The target is an ArsR family transcriptional regulator from Kribbella, or possibly one domain of it.

Target sequence: MLLTIAEPGRALSTEPIGEREAAVAAASFRALGDPVRLRLLSMIASCGTDSLCVCELASGFSVTGPTISHHLKVLRQGGLIHSDRHGNRINYRADLIALNRLGALLTMCDNRHDGAPS

The site centres on a helical stretch of the target that includes Pro66, Ser69, His70, Lys73 and Arg76. Beside it, strands and a loop present Arg85, Asn88, Arg89 and Ile90. The binder is a 68-residue minibinder that meets this surface with its first and third helices.

Starting binder: SGFRQMLLAMIRGFIREFRRKGDRDAALVVRALRRARRRAQRAPSDDAALEIWDDVLDEVVAYYEARQ

Predicted structure:
Amino acid sequence: MLLTIAEPGRALSTEPIGEREAAVAAASFRALGDPVRLRLLSMIASCGTDSLCVCELASGFSVTGPTISHHLKVLRQGGLIHSDRHGNRINYRADLIALNRLGALLTMCDNRHDGAPS
Amino acid sequence: SGFRQMLLAMIRGFIREFRRKGDRDAALVVRALRRARRRAQRAPSDDAALEIWDDVLDEVVAYYEARQ
């Protein structure tokens, strides 16, 4: 039973995921279940330590800044990005810890060992 | 302030966009956006205006989620 925060090999296949962790992860995956939001996340995450503002993000799409803002809200609600006010702008940055945790859940390997610790 | 003006411009942009949609649910979003605009204009700080903006985005998200 998976009741701890982190262990090596803690993919979904390693131990059953707990209820709280499953709810958090599911919300994050729902936020990614849209091609526009996946592209937005990729743009934000690709900036390294830099953050991006709404108008810079909008320039990568054939849409207006207000139109993109609701997608960014969904990503924030999913725990995948953060926003802050910086001068006269709203800037966004990726939560790499949250993203790497989601990746770890899906990094499946064959954990059907004989069960004997060494 | 410049930040307040940016938020108000984004709210006005959403109002314009949702008025063009013409359906009943879009009209409800326009009403929420107009309330948010008035509240943001009178907010005691830019951070309070940002909170008002963030709250009204929930109405916009709900609109798009109802349409898939």

All structures and binding effects here are computed, not measured, and may be mistaken. Each step makes replacements in the binder and compares the variant with the working design, the best one so far.

## Step 1

What is the predicted binding outcome of F3N/Y64A?

Result: A large reduction, and the variant cannot be placed reliably on the target. In the starting binder, Phe3 rests against target Arg85, Asn88, Arg89 and Ile90, with a backbone hydrogen bond to Asn88, while Tyr64 lies against target His70. Removing both rings probably weakens both ends of the interface.

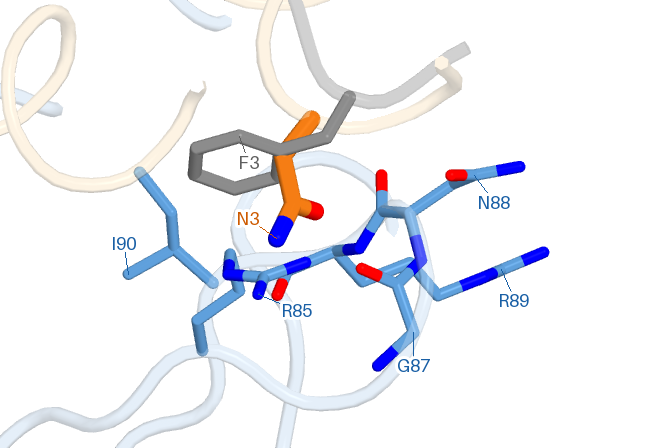
F3N laid onto the earlier pose near target Arg85, Asn88, Arg89 and Ile90, with the old side chain gray, the new one orange and target residues blue. Throughout, dashed lines are the polar contacts of just the one model drawn; the text goes by what most predictions agree on, which may be fewer bonds.

## Step 2

Should M6L/W53R/L57T be avoided?

Result: Yes, predicted binding drops steeply, with no dependable pose. Binder Met6 contacts target Arg89 and Ile90, Trp53 contacts Ser69, and Leu57 contacts Ser69 and Lys73. Arginine brings positive charge toward an already basic surface, and threonine offers less nonpolar bulk than leucine. Either could contribute.

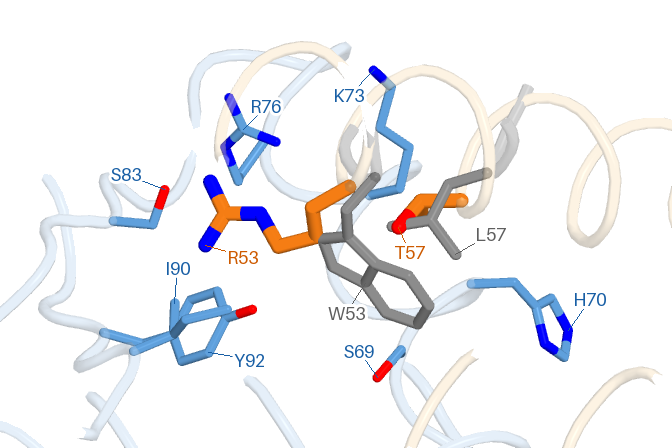
W53R/L57T laid onto the earlier pose near target Ser69, His70, Lys73 and Ile90.

## Step 3

Is F3E/M10E/D54E expected to increase affinity for the target?

Result: No, a large decrease is expected, and the binder's placement becomes uncertain. Acidic residues might seem suited to a basic target, but binder Phe3 and Met10 provide nonpolar packing, the latter against target Pro66. Binder Asp54 already forms salt bridges with target Lys73 and Arg76, which the longer glutamate may fit less well.

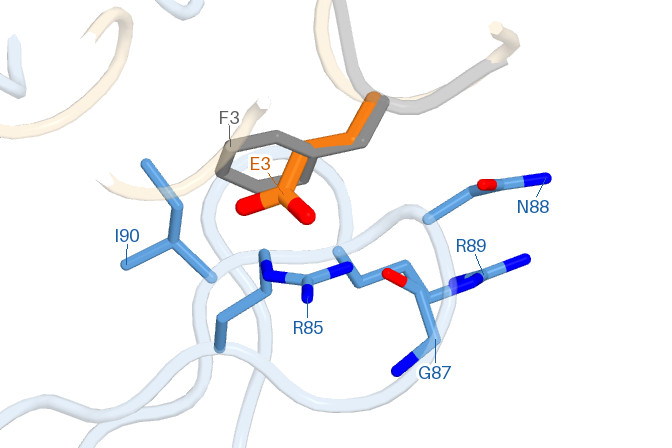
F3E laid onto the earlier pose near target Arg85, Asn88, Arg89 and Ile90.

## Step 4

Compared with the working design, does F3Y/D54S have improved binding?

Result: No, predicted binding declines sharply, leaving no trustworthy pose. Tyrosine keeps the ring at binder position 3 but adds a hydroxyl that needs room and a partner. Serine at 54 cannot form salt bridges with target Lys73 and Arg76. The two effects cannot be separated here.

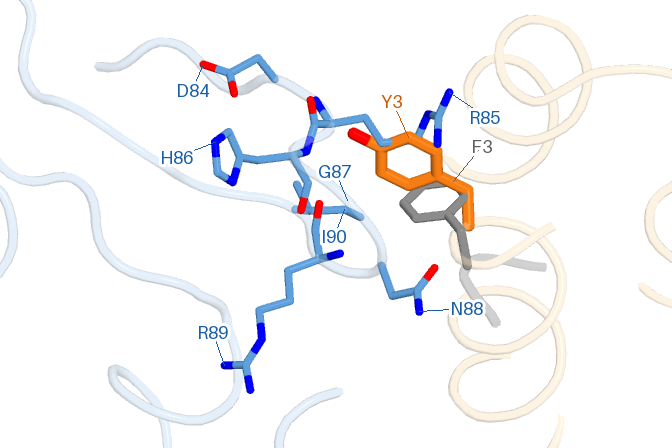
F3Y overlaid on the earlier pose beside target residues Asp84 to Ile90.

## Step 5

How does M6Y/F14M/L28R alter the way the binder recognises the target?

Result: Predicted recognition improves greatly, and all three replacements enter the working design. Binder Tyr6 keeps methionine's contacts with target Arg89 and Ile90, and its flat ring may cover them better. Met14 touches only target Pro66, whereas Phe14 also reached Thr67 and Ser69. Position 28, in the second helix, has no lasting target contact before or after.

Elsewhere, binder Met10 gains contact with target Gly65, and binder Asp47 loses its salt bridge with Arg85. The first helix may sit more comfortably, but the contacts do not clearly explain so large a gain or single out one replacement.

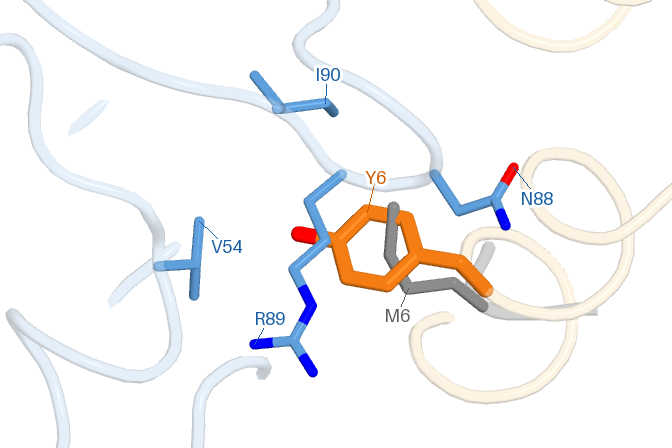
M6Y beside target Val54, Asn88, Arg89 and Ile90.

## Step 6

Does the F3W/D47Q/W53L variant gain or lose affinity?

Result: It loses much of its predicted affinity, and its position on the target is unclear. Tryptophan may be too bulky for the place binder Phe3 occupies, while leucine at 53 removes the ring against target Ser69. Binder Asp47 now only grazes target Arg85, so it has little direct contact to lose.

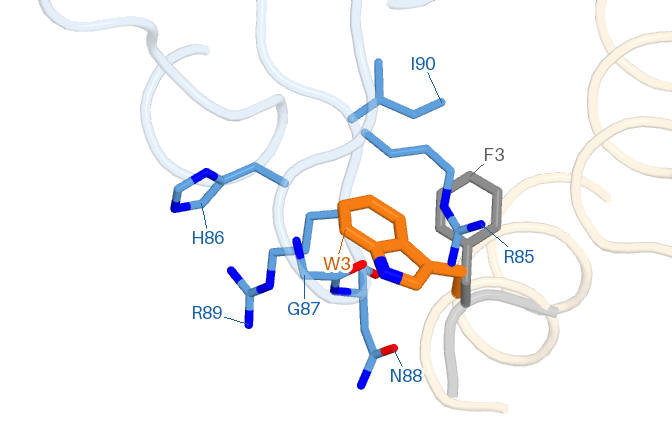
F3W overlaid on the earlier pose beside target residues Arg85 to Ile90.

## Step 7

What is the predicted binding outcome of Y6S/E17D/D54Y?

Result: A large reduction, without a reliable model of the complex. Serine removes the binder ring lying against target Arg89 and Ile90. Aspartate shortens binder Glu17, which hydrogen bonds to target Thr64 and Thr67. Tyrosine at 54 removes the charge that pairs with Lys73 and Arg76. Any of these could matter.

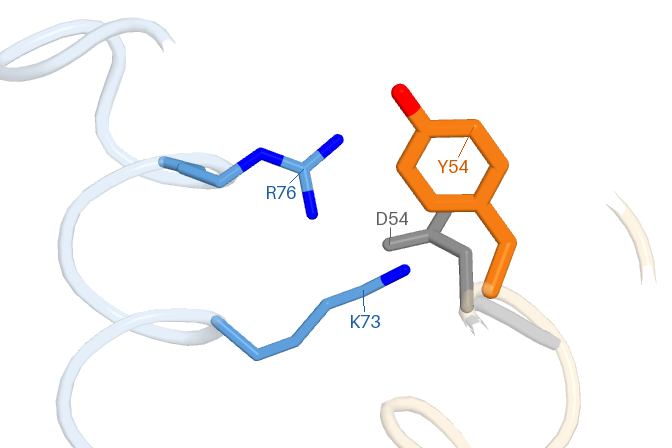
D54Y laid onto the earlier pose near target Lys73 and Arg76.

## Step 8

Should M14I/L50Y/D54P be avoided?

Result: Yes, modelled binding falls a long way, and no convincing pose emerges. Proline at 54 removes the acidic group and may distort the binder's third helix. Tyrosine could crowd the spot where binder Leu50 meets target Ile90, and branched isoleucine may fit Pro66 less well than flexible Met14.

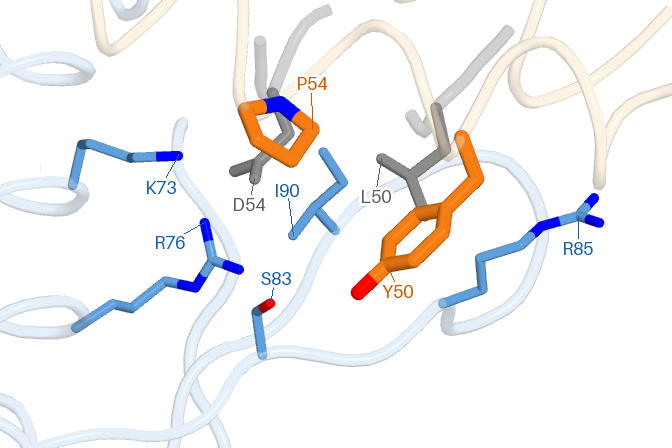
D54P/L50Y laid onto the earlier pose near target Lys73, Arg76, Arg85 and Ile90.

## Step 9

Is M10A/L50A/D58A expected to increase affinity for the target?

Result: No, a steep decrease is expected, with placement left in doubt. Binder Met10 covers target Gly65 and Pro66, Leu50 touches Ile90, and Asp58 forms a salt bridge with Lys73 and a hydrogen bond with Gln77. Alanine suits helices but is probably too small to maintain this packing, and it supplies neither polar interaction.

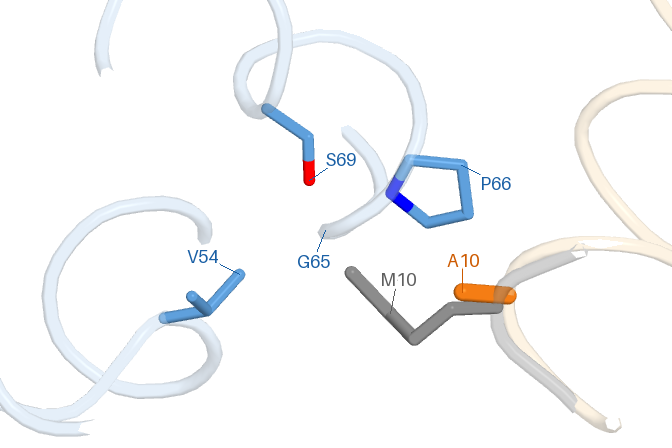
M10A overlaid on the earlier pose near target Val54, Gly65, Pro66 and Ser69.

## Step 10

Compared with the working design, does F3R/Y64G have improved binding?

Result: No, computed binding is far weaker, and the pose is unresolved. Arginine at binder position 3 would put positive charge beside target Arg85 and Arg89. Glycine at 64 removes the ring against target His70 and may loosen the end of the binder's helix.

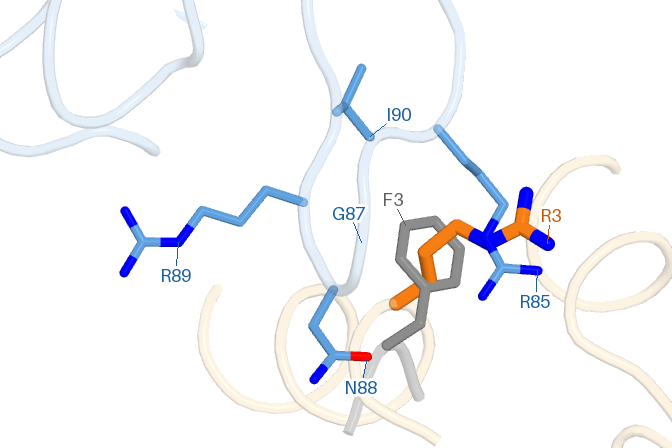
F3R laid onto the earlier pose near target Arg85, Asn88, Arg89 and Ile90.

## Step 11

How does L7M/D54S alter the way the binder recognises the target?

Result: Predicted recognition worsens greatly, with no credible placement. Binder Leu7 only brushes target Ile90, and methionine is a mild substitute. Losing Asp54's salt bridges with target Lys73 and Arg76 is the likelier cause, as it may have been in step 4, though D54S is not tested alone.

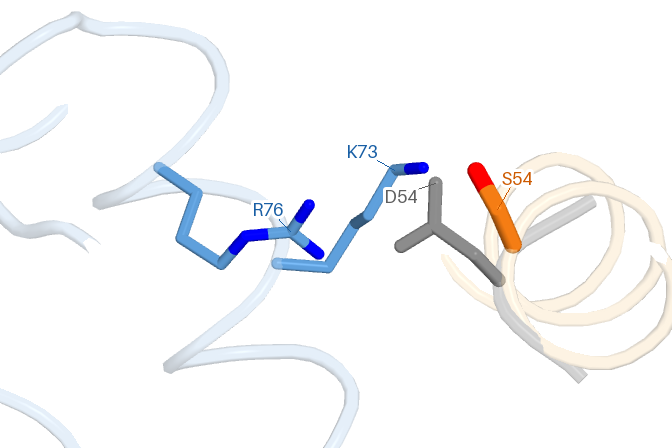
D54S overlaid on the earlier pose near target Lys73 and Arg76.

## Step 12

Does the F3Y/M10F variant gain or lose affinity?

Result: It is predicted to lose a great deal, and it has no well-defined pose. Binder Asp54 is intact this time, so the trouble lies with the first-helix replacements. Tyrosine's hydroxyl may be unwelcome at position 3, or a rigid ring at 10 may fit target Gly65 and Pro66 poorly.

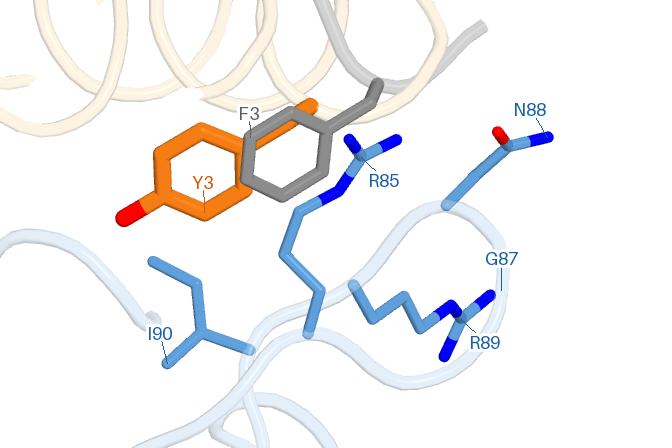
F3Y laid onto the earlier pose near target Arg85, Asn88, Arg89 and Ile90.

## Step 13

What is the predicted binding outcome of R37Y/W53Y?

Result: An improvement, and both replacements join the working design. Binder Trp53 simply rested against target Ser69, whereas Tyr53 hydrogen bonds to it and also contacts Ile90. A ring with a hydroxyl seems well suited to these polar and nonpolar neighbours. Binder position 37, in the second helix, makes no persistent target contact with either residue. That points toward W53Y, although an indirect contribution from R37Y remains possible.

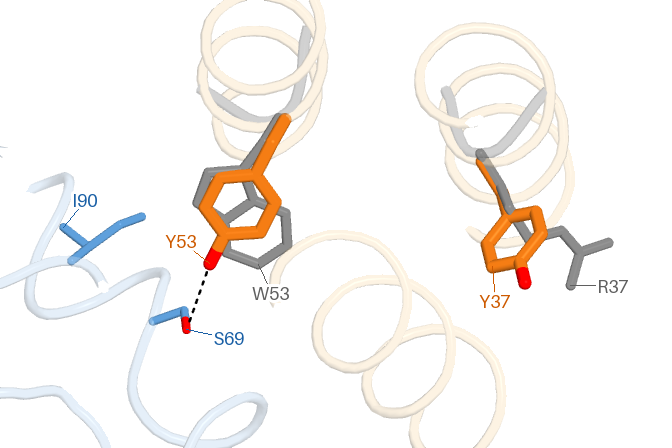
W53Y/R37Y, shown with target Ser69 and Ile90.

## Step 14

Should G2N/Y6T/D54W be avoided?

Result: Yes, predicted binding drops sharply. Binder Asn2 settles against target Asn88, which glycine hardly reached. Thr6 hydrogen bonds to the Asn88 backbone but gives up tyrosine's packing against Asn88, Arg89 and Ile90. Trp54 keeps the backbone hydrogen bond to target Lys73 and lies against Lys73, Arg76 and Tyr92, but the salt bridges disappear.

Binder Phe3 also loses its hydrogen bond to Asn88, and Met10 leaves Gly65 and Pro66. The new contacts apparently cannot repay these losses.

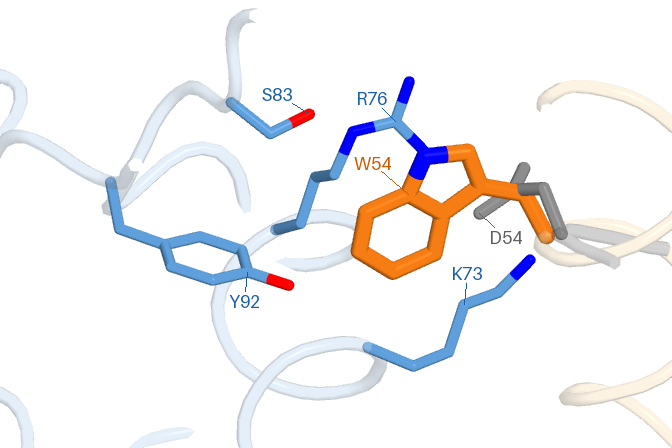
D54W beside target Lys73, Arg76, Ser83 and Tyr92.

## Step 15

Is M10H/D58R/V61K expected to increase affinity for the target?

Result: No, a large decrease is expected, and the complex cannot be modelled with confidence. Binder Asp58 pairs with target Lys73, and Val61 nestles against His70, Lys73 and Val74. Positive charges at both positions probably repel Lys73. Histidine also makes binder position 10 more polar where it faces target Pro66.

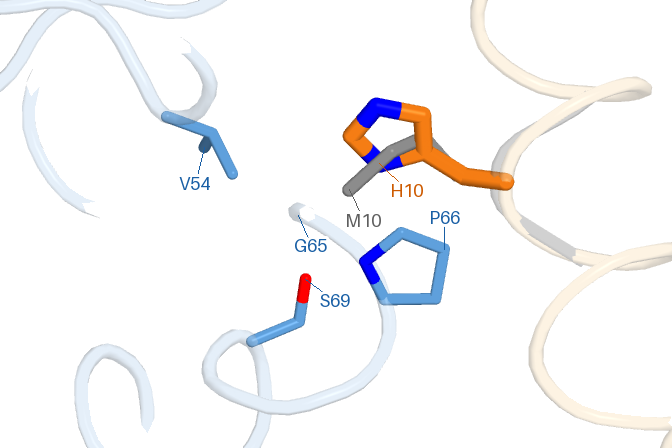
M10H overlaid on the earlier pose near target Val54, Gly65, Pro66 and Ser69.

## Step 16

Compared with the working design, does F3I/L50R have improved binding?

Result: No, predicted binding declines greatly, with no secure pose. Isoleucine keeps binder position 3 nonpolar but lacks phenylalanine's flat face. Arginine at 50 replaces a nonpolar partner of target Ile90 with a positive charge near Arg85. Shape and charge may both contribute.

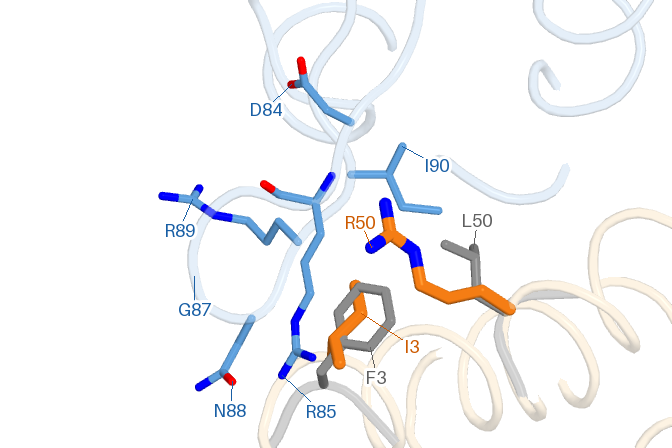
F3I/L50R laid onto the earlier pose near target Arg85, Asn88, Arg89 and Ile90.

## Step 17

How does L7R/Q68M alter the way the binder recognises the target?

Result: Predicted recognition worsens greatly, and placement is again uncertain. Binder Leu7 only skims target Ile90, and the terminal Gln68 only skims target Arg37, so these contacts do not explain the loss. Arginine at 7 might disturb the binder's own packing or be repelled by the basic site.

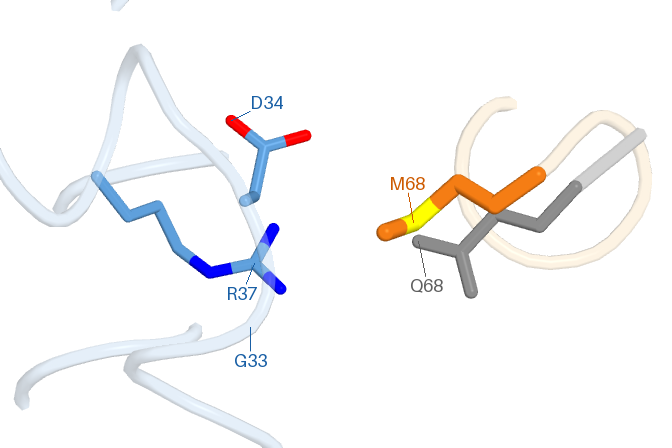
Q68M overlaid on the earlier pose near target Gly33, Asp34 and Arg37.

## What this target wants

The best design carries M6Y/F14M/L28R/R37Y/W53Y, from steps 5 and 13. It is predicted to bind far better than the starting binder, with a confidently modelled interface.

Final binder: SGFRQYLLAMIRGMIREFRRKGDRDAARVVRALRRAYRRAQRAPSDDAALEIYDDVLDEVVAYYEARQ

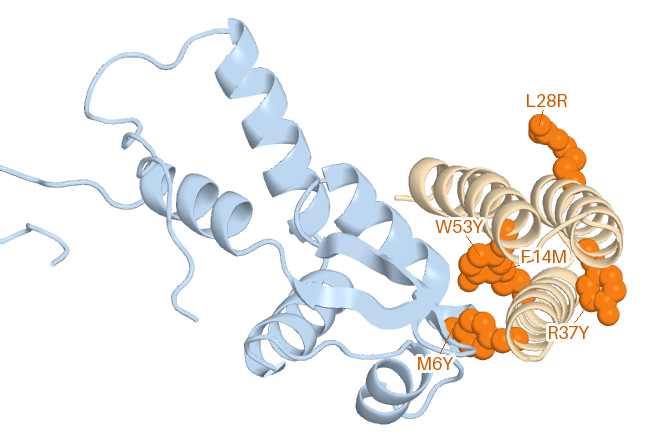
The whole final complex, with the target pale blue, the binder pale orange and side chains that differ from the start as orange spheres.

On the binder's first helix, the predictions favor aromatic rings against the target's strands and loop: Phe3 at Arg85, Asn88, Arg89 and Ile90, with Tyr6 alongside. They favor flexible, nonpolar methionines at 10 and 14 over target Pro66.

On the third helix, they favor acids facing the target's basic residues: Asp54 with Lys73 and Arg76, Asp58 with Lys73, and, in the final model, Asp46 with Arg85. Binder Tyr53 offers a hydroxyl to target Ser69 and shares Ile90 with Leu50. Nonpolar Leu57, Val60 and Val61, together with Tyr64, cover the target helix from Ser69 to Val74.

The predictions argue against adding positive charge to the binding face, trimming its packing residues or making them charged, and replacing Phe3 or Asp54. Every variant altered at either of those two positions fares far worse, even with similar side chains. Because replacements always come in groups, these preferences are inferences from the overall pattern.